Student: The target is a HigA family addiction module antidote protein from a Chloroflexota bacterium: MATKQQIETDALIPPGEHLREELEARGLTQKELARRMGRPPQVVSEICRGKREITADIALDLERALETPAYIWMNLESQYQLRLARQRRQLSATG

The starting nanobody is: QVQLQESGGGLVQAGGSLRLSCAASGNIYGLLILGWYRQAPGKEREFVAAISRRENTYYADSVKGRFTISRDNAKNTVYLQMNSLKPEDTAVYYCASIVSGYWGQGTQVTVSS

All structures and binding outcomes here are predictions from modeled complexes, not measurements.

Numbering the nanobody sequentially, what does Ile33Leu/Tyr58Phe/Ser97Thr/Tyr102His do? Ile33 touches target Ile13 and His18, Tyr58 touches Ile13, and the other two make no steady contact.

Tutor: It is predicted to weaken binding greatly. No reliable pose emerges, so the contacts cannot say which mutation is responsible.

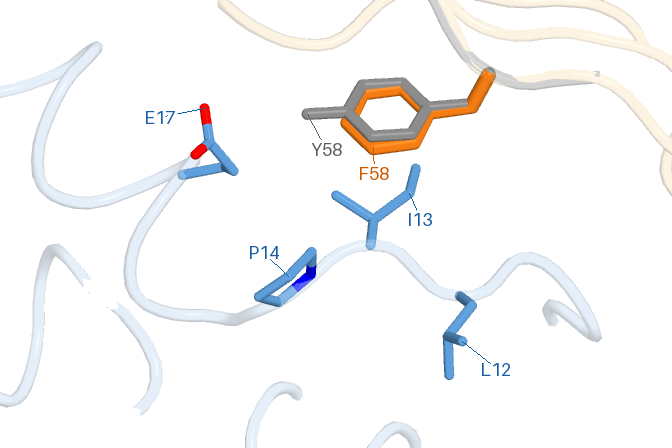
Tyr58Phe on the earlier pose near target Ile13 and Glu17, with the old side chain gray, the new orange and target residues blue. Each close-up shows one of several predicted models, with close polar atoms joined by dashes; only those that persist from model to model count as bonds in the text.

Student: And Ile33Leu alone, in CDR1?

Tutor: The prediction is essentially unchanged, so we keep isoleucine. Leucine holds target Ile13 but loses His18. This swap alone does not explain the previous result.

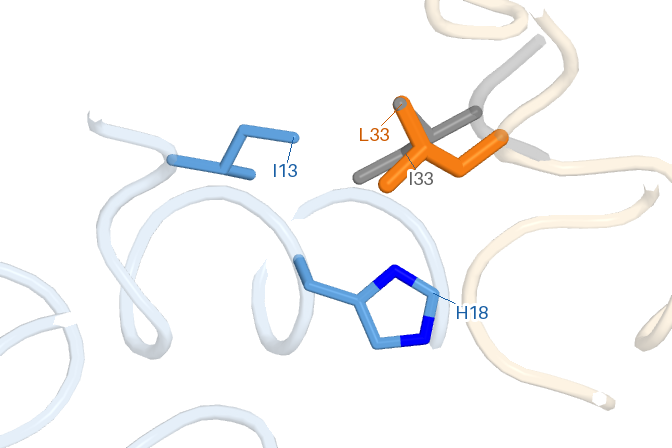
Ile33Leu beside target Ile13 and His18.

Student: What about Gly30Tyr? This CDR1 glycine has no steady target contact.

Tutor: It comes out ahead in the prediction and becomes the parent sequence. The ring rests on target Ile72, probably covering hydrophobic surface that glycine cannot reach.

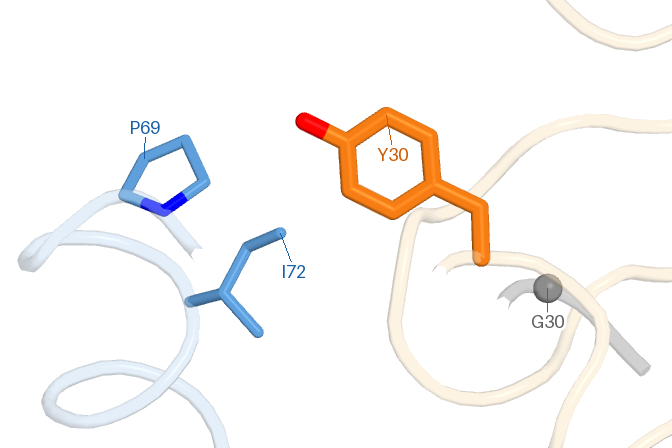
Gly30Tyr with target Pro69 and Ile72.

Student: In CDR3, Ile98 only grazes target Ile13. How does Ile98Glu fare?

Tutor: It is less likely to bind, by the model. The nanobody shifts, Glu98 meets target Ile7, and binder Leu32 and Ser52 lose their packing against Glu21. Despite new contacts elsewhere, a charge seems ill suited to this greasy spot.

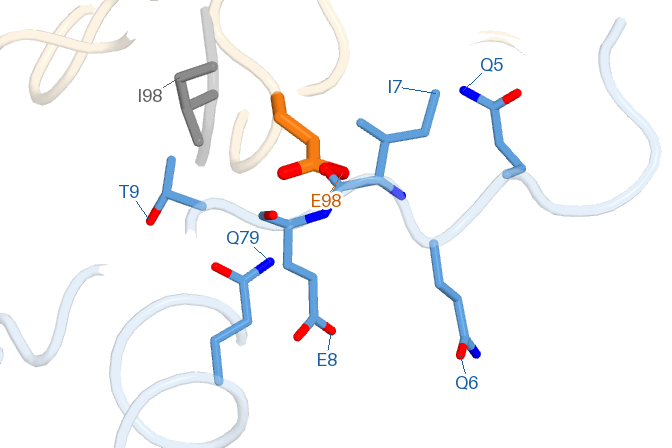
Ile98Glu near target Ile7 and Thr9, with the old binder on the new pose.

Student: Arg54 in CDR2 forms salt bridges with target Glu21 and Glu24, plus a backbone hydrogen bond to Glu21. What happens with Arg54Phe?

Tutor: It is predicted to destabilize the complex severely. The ring lies against target Glu21, Glu22 and Ala25, but those polar bonds vanish. This acidic helix apparently favors a positive partner.

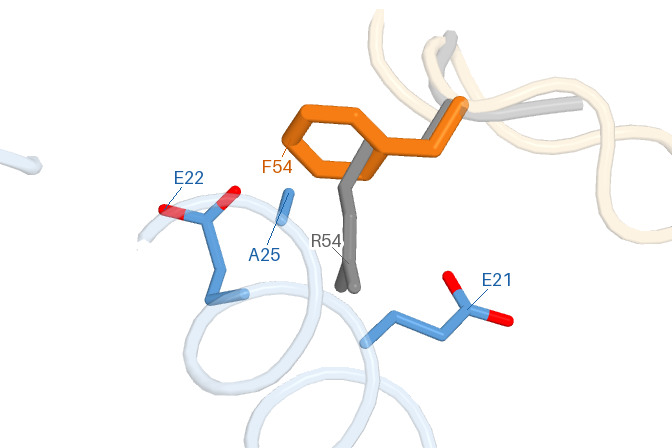
Arg54Phe with target Glu21, Glu22 and Ala25, with the old binder on the new pose.

Student: And within Tyr30Phe/Leu32Met/Arg54Phe/Tyr58Arg? In the parent, Tyr30 touches target Ile72, Leu32 touches His18, Glu21 and Glu22, and Tyr58 touches Ile13.

Tutor: That comes out behind in the prediction, though by less than Arg54Phe alone. Met32 merely brushes target Ile72, Phe30 contacts Tyr71 and Ile72, and Arg58 forms a salt bridge with Glu17. These last two may partly compensate, but neither is isolated.

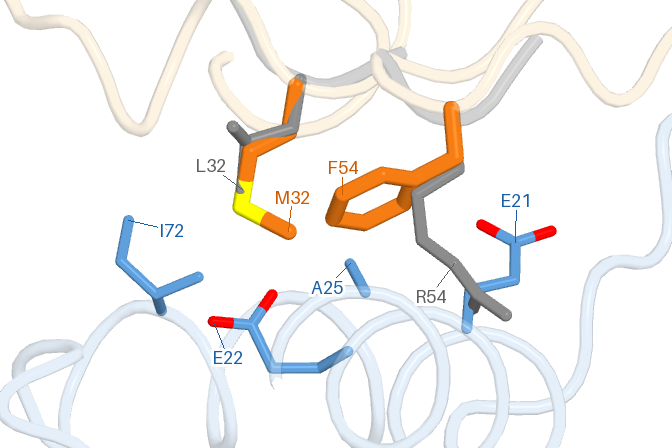
Arg54Phe and Leu32Met near target Glu21, Glu22 and Ile72, with the old binder on the new pose.

Student: What about Tyr29Met/Tyr30Arg/Leu32Met/Tyr58Gly? Besides the contacts just described, Tyr29 lies against target Ala25 and Arg26.

Tutor: This variant is far less likely to bind, by the model, and finds no dependable pose. Removing three aromatic rings together plausibly costs too much packing.

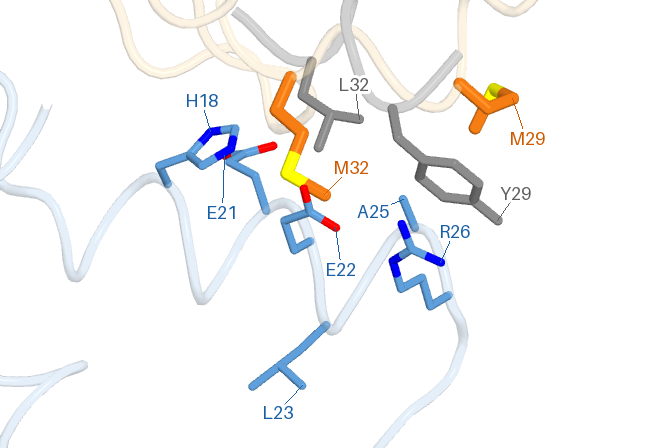
Tyr29Met and Leu32Met on the earlier pose near target Glu22, Ala25 and Arg26.

Student: Asn56 in CDR2 just skims target Glu17 and Glu21. What does Asn56Lys do?

Tutor: It is predicted to strengthen binding and joins the parent sequence. Lysine lies along target Glu17 and forms a salt bridge with it, which seems to outweigh losing the one between binder Arg54 and target Glu24.

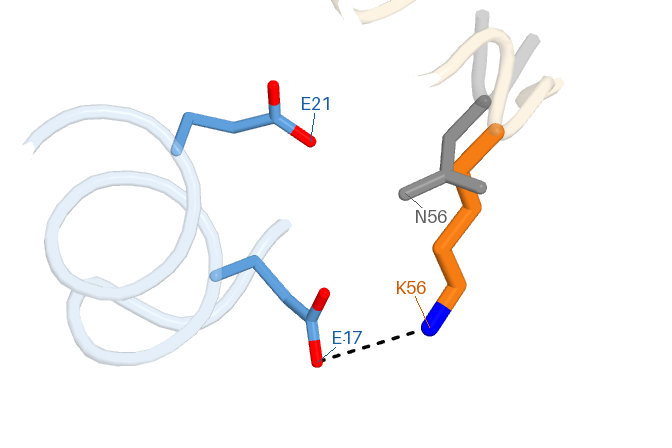
Asn56Lys beside target Glu17 and Glu21.

Student: And Tyr30Asp, replacing the ring on target Ile72?

Tutor: It falls far behind in the prediction. The pose moves, and aspartate hydrogen-bonds to target Tyr71 instead. A short, charged side chain is probably a poor substitute for hydrophobic cover.

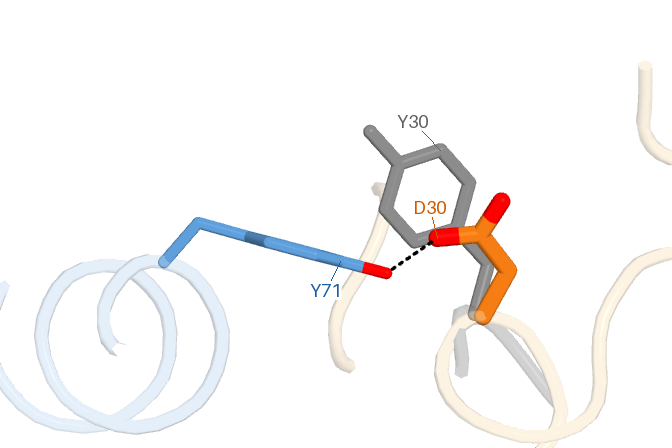
Tyr30Asp with target Tyr71, with the old binder on the new pose.

Student: Ser52 in CDR2 hydrogen-bonds to target Glu21. How about Ser52Thr?

Tutor: Predicted binding is about level, and serine stays. The pose shifts, but threonine keeps that bond and also touches target Glu17. Either small hydroxyl side chain seems to serve.

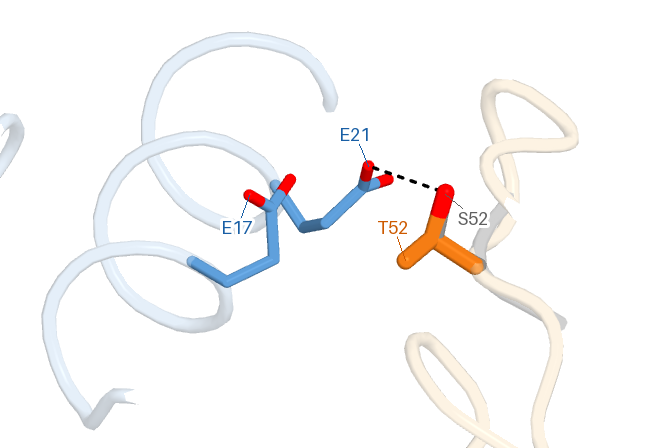
Ser52Thr beside target Glu17 and Glu21.

Student: What of Ile28Thr/Ile98Met/Val99Phe/Tyr102Ile? Ile28 has no steady contact, Ile98 grazes target Ile13, Val99 touches His18 and Leu76, and Tyr102 now touches Gln5.

Tutor: It is predicted to stabilize the complex greatly, and all four mutations enter the parent sequence. In CDR3, Met98 settles against target Ile13, while Phe99 contacts His18, Thr68, Ile72, Trp73 and Leu76. Thr28 and Ile102 make no steady contact, and binder Leu32 trades target His18 for Ala25. Filling that largely hydrophobic patch is a plausible explanation, though this variant cannot assign credit.

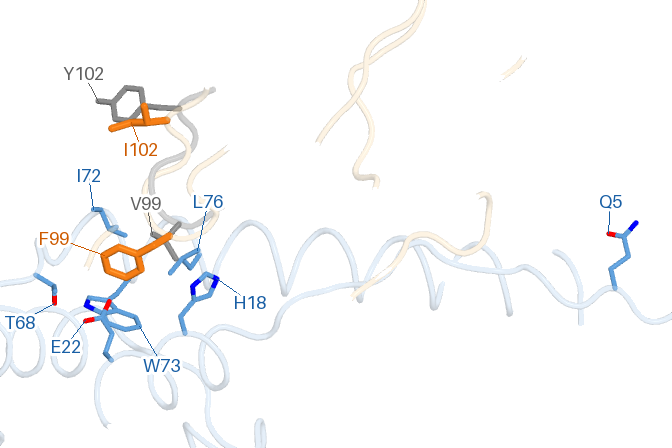
Val99Phe and Tyr102Ile, with target Gln5, His18, Ile72, Trp73 and Leu76.

Student: What does Phe99Asn alone do at that patch?

Tutor: It is predicted to weaken binding sharply. Asparagine retains only target His18. That isolates Phe99 as important, probably because a small polar group leaves the hydrophobic residues uncovered.

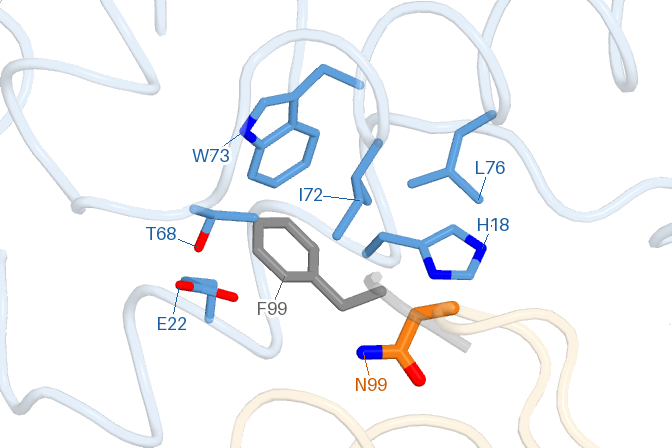
Phe99Asn with target His18, Ile72, Trp73 and Leu76.

Student: And Leu32Gly/Ile33Thr/Tyr58His/Phe99Tyr? Alongside Phe99's patch, Leu32 touches target Glu21, Glu22 and Ala25, Ile33 touches Ile13, His18 and Glu21, and Tyr58 touches Ile13 and hydrogen-bonds to Glu17.

Tutor: It is much less likely to bind, by the model, with no credible pose. Several packing residues become smaller or more polar together, so we cannot judge tyrosine at 99 separately.

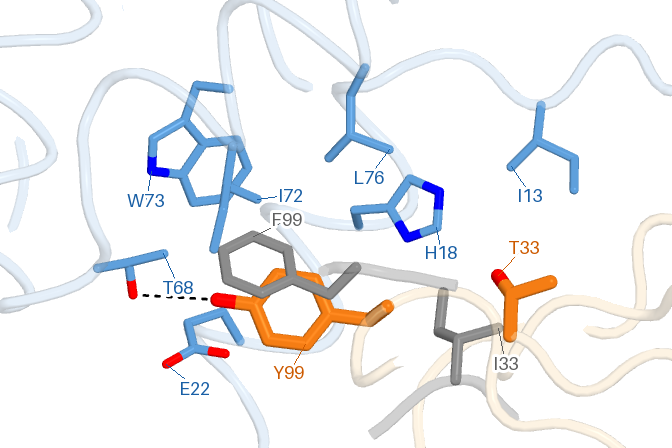
Phe99Tyr and Ile33Thr with target Ile13, His18 and Trp73.

Student: How about Tyr29Leu/Leu32Met/Tyr59Glu/Phe99Val? Tyr29 still rests on target Ala25 and Arg26, Leu32 and Phe99 sit as before, and Tyr59 has no steady contact.

Tutor: It comes out far behind in the prediction. In a shifted pose, Leu29 moves to target Thr68, Met32 loses Ala25, and Val99 reaches only His18. Losing both rings may matter most.

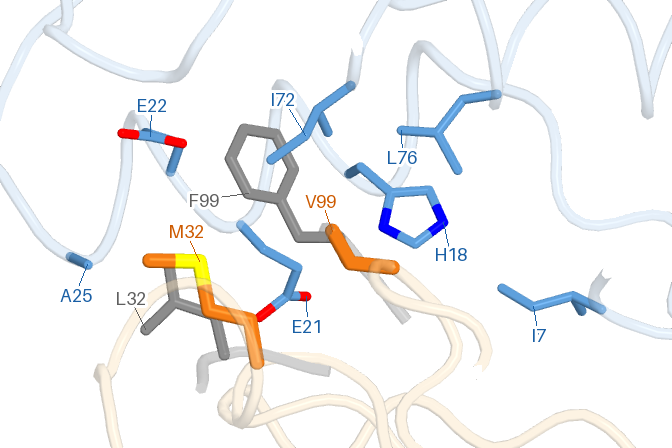
Phe99Val and Leu32Met near target His18, Glu21, Glu22 and Leu76.

Student: And Tyr29Thr/Leu32Asn/Met98Leu/Phe99Leu, which changes three of those sites plus Met98's contact with target Ile13?

Tutor: The complex is predicted to be heavily destabilized. The nanobody repositions, Thr29 loses steady contact, and Asn32 hydrogen-bonds to target Glu22. Leu98 leaves target Ile13, while Leu99 keeps only Ile72 and Trp73. One new hydrogen bond seems unable to replace so much packing.

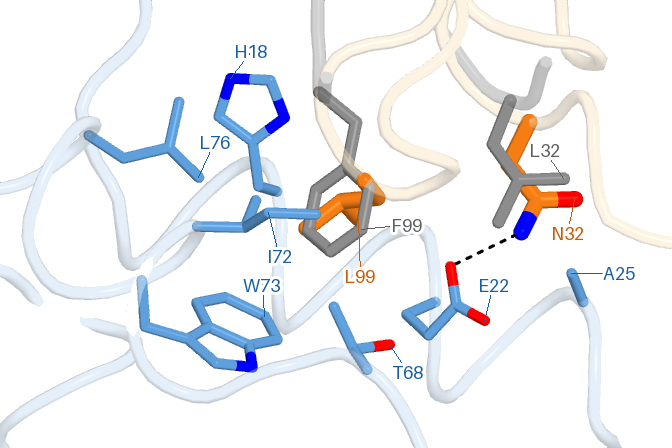
Phe99Leu and Leu32Asn near target Glu22, Ile72 and Trp73.

Student: What about Tyr29Gln alone, at the contact with target Ala25 and Arg26?

Tutor: It is predicted to weaken binding markedly. Glutamine hardly reaches target Ala25 and the pose slips, with binder Tyr30 leaving target Ile72 and framework Phe47 leaving target Ala11. Tyr29 may therefore help seat the whole nanobody.

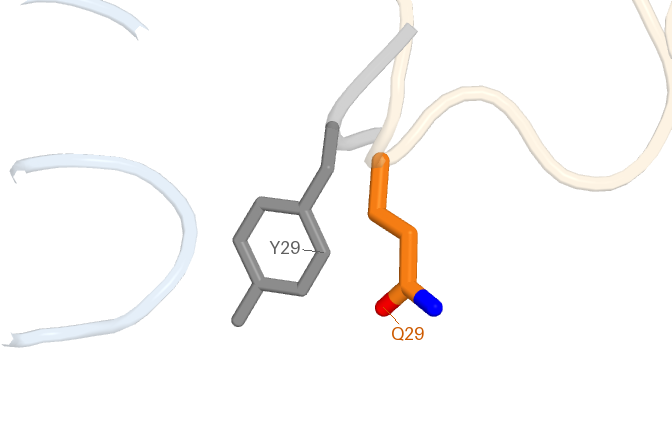
Tyr29Gln, with the old binder on the new pose and no target residue close enough to draw.

Student: And Phe99Asp, in the patch around target Trp73?

Tutor: Binding becomes far less likely, by the model, and no trustworthy pose remains. Aspartate presumably combines asparagine's small size with the cost of burying a charge near target Glu22.

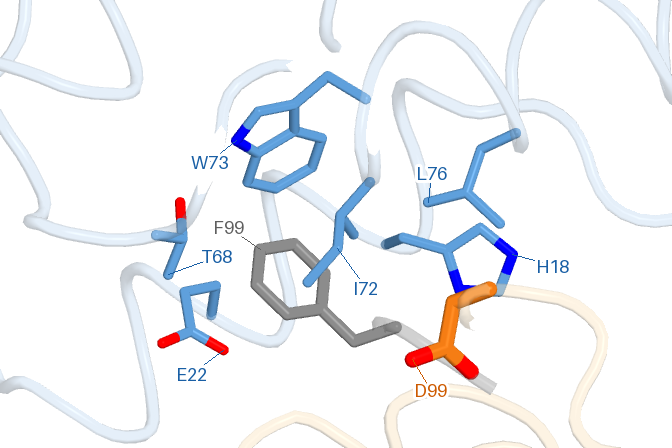
Phe99Asp with target His18, Glu22, Trp73 and Leu76.

Student: What does Leu32Gly/Ser52Gly/Arg54Leu/Tyr59Lys do? Leu32, Ser52 and Arg54 all engage target Glu21, while Tyr59 has no steady contact.

Tutor: It lands far behind in the prediction. The pose changes, the glycines scarcely touch the target, and Leu54 contacts only target Glu24. The likely cost is losing the hydrogen bonds and salt bridge to Glu21 together.

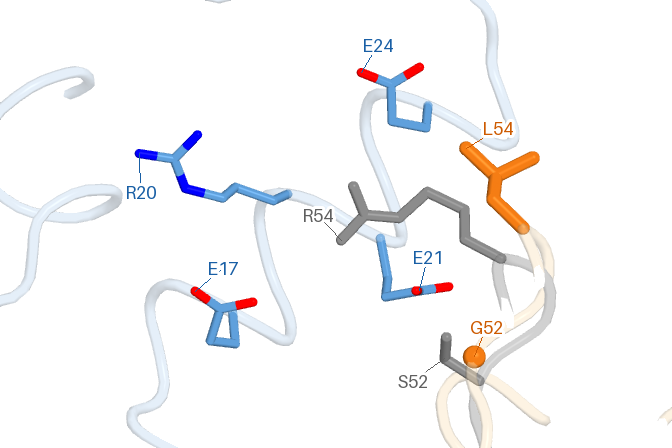
Arg54Leu and Ser52Gly near target Glu17, Glu21 and Glu24.

Student: Which design is best overall?

Tutor: The one carrying Ile28Thr/Gly30Tyr/Asn56Lys/Ile98Met/Val99Phe/Tyr102Ile, which comes out far ahead of the start in the prediction, with a confidently modeled interface: QVQLQESGGGLVQAGGSLRLSCAASGNTYYLLILGWYRQAPGKEREFVAAISRREKTYYADSVKGRFTISRDNAKNTVYLQMNSLKPEDTAVYYCASMFSGIWGQGTQVTVSS

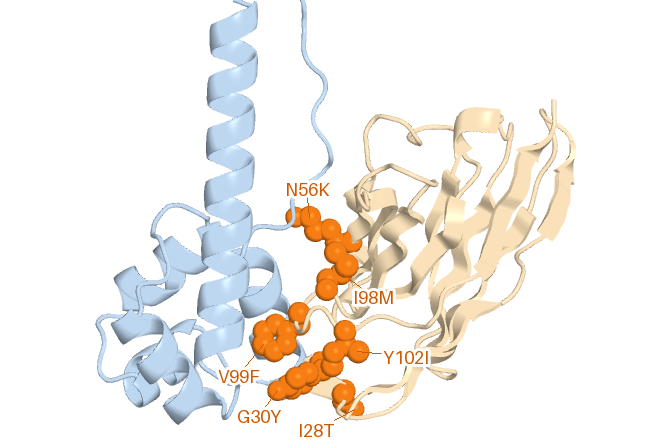
The final complex, with the target pale blue, the binder pale orange and side chains that differ from the start as orange spheres.

Student: So what does this target want from a binder?

Tutor: The predictions favor aromatic packing alongside positive charge. On the binder, they favor phenylalanine at 99 for the target's His18, Thr68, Ile72, Trp73 and Leu76 patch, tyrosine at 30 for Ile72, and tyrosine at 29 for Ala25 and Arg26. The target's acidic helix suits binder Arg54 and a small hydroxyl at 52 against its Glu21, and binder Lys56 against its Glu17. Binder Leu32 lies along that helix, and Ile33, Tyr58 and Met98 cover target Ile13, though their individual roles are less certain. The predictions disfavor acidic residues at binder positions 30, 98 and 99, polar amides in place of the rings at 29 and 99, and giving up the positive charge at 54.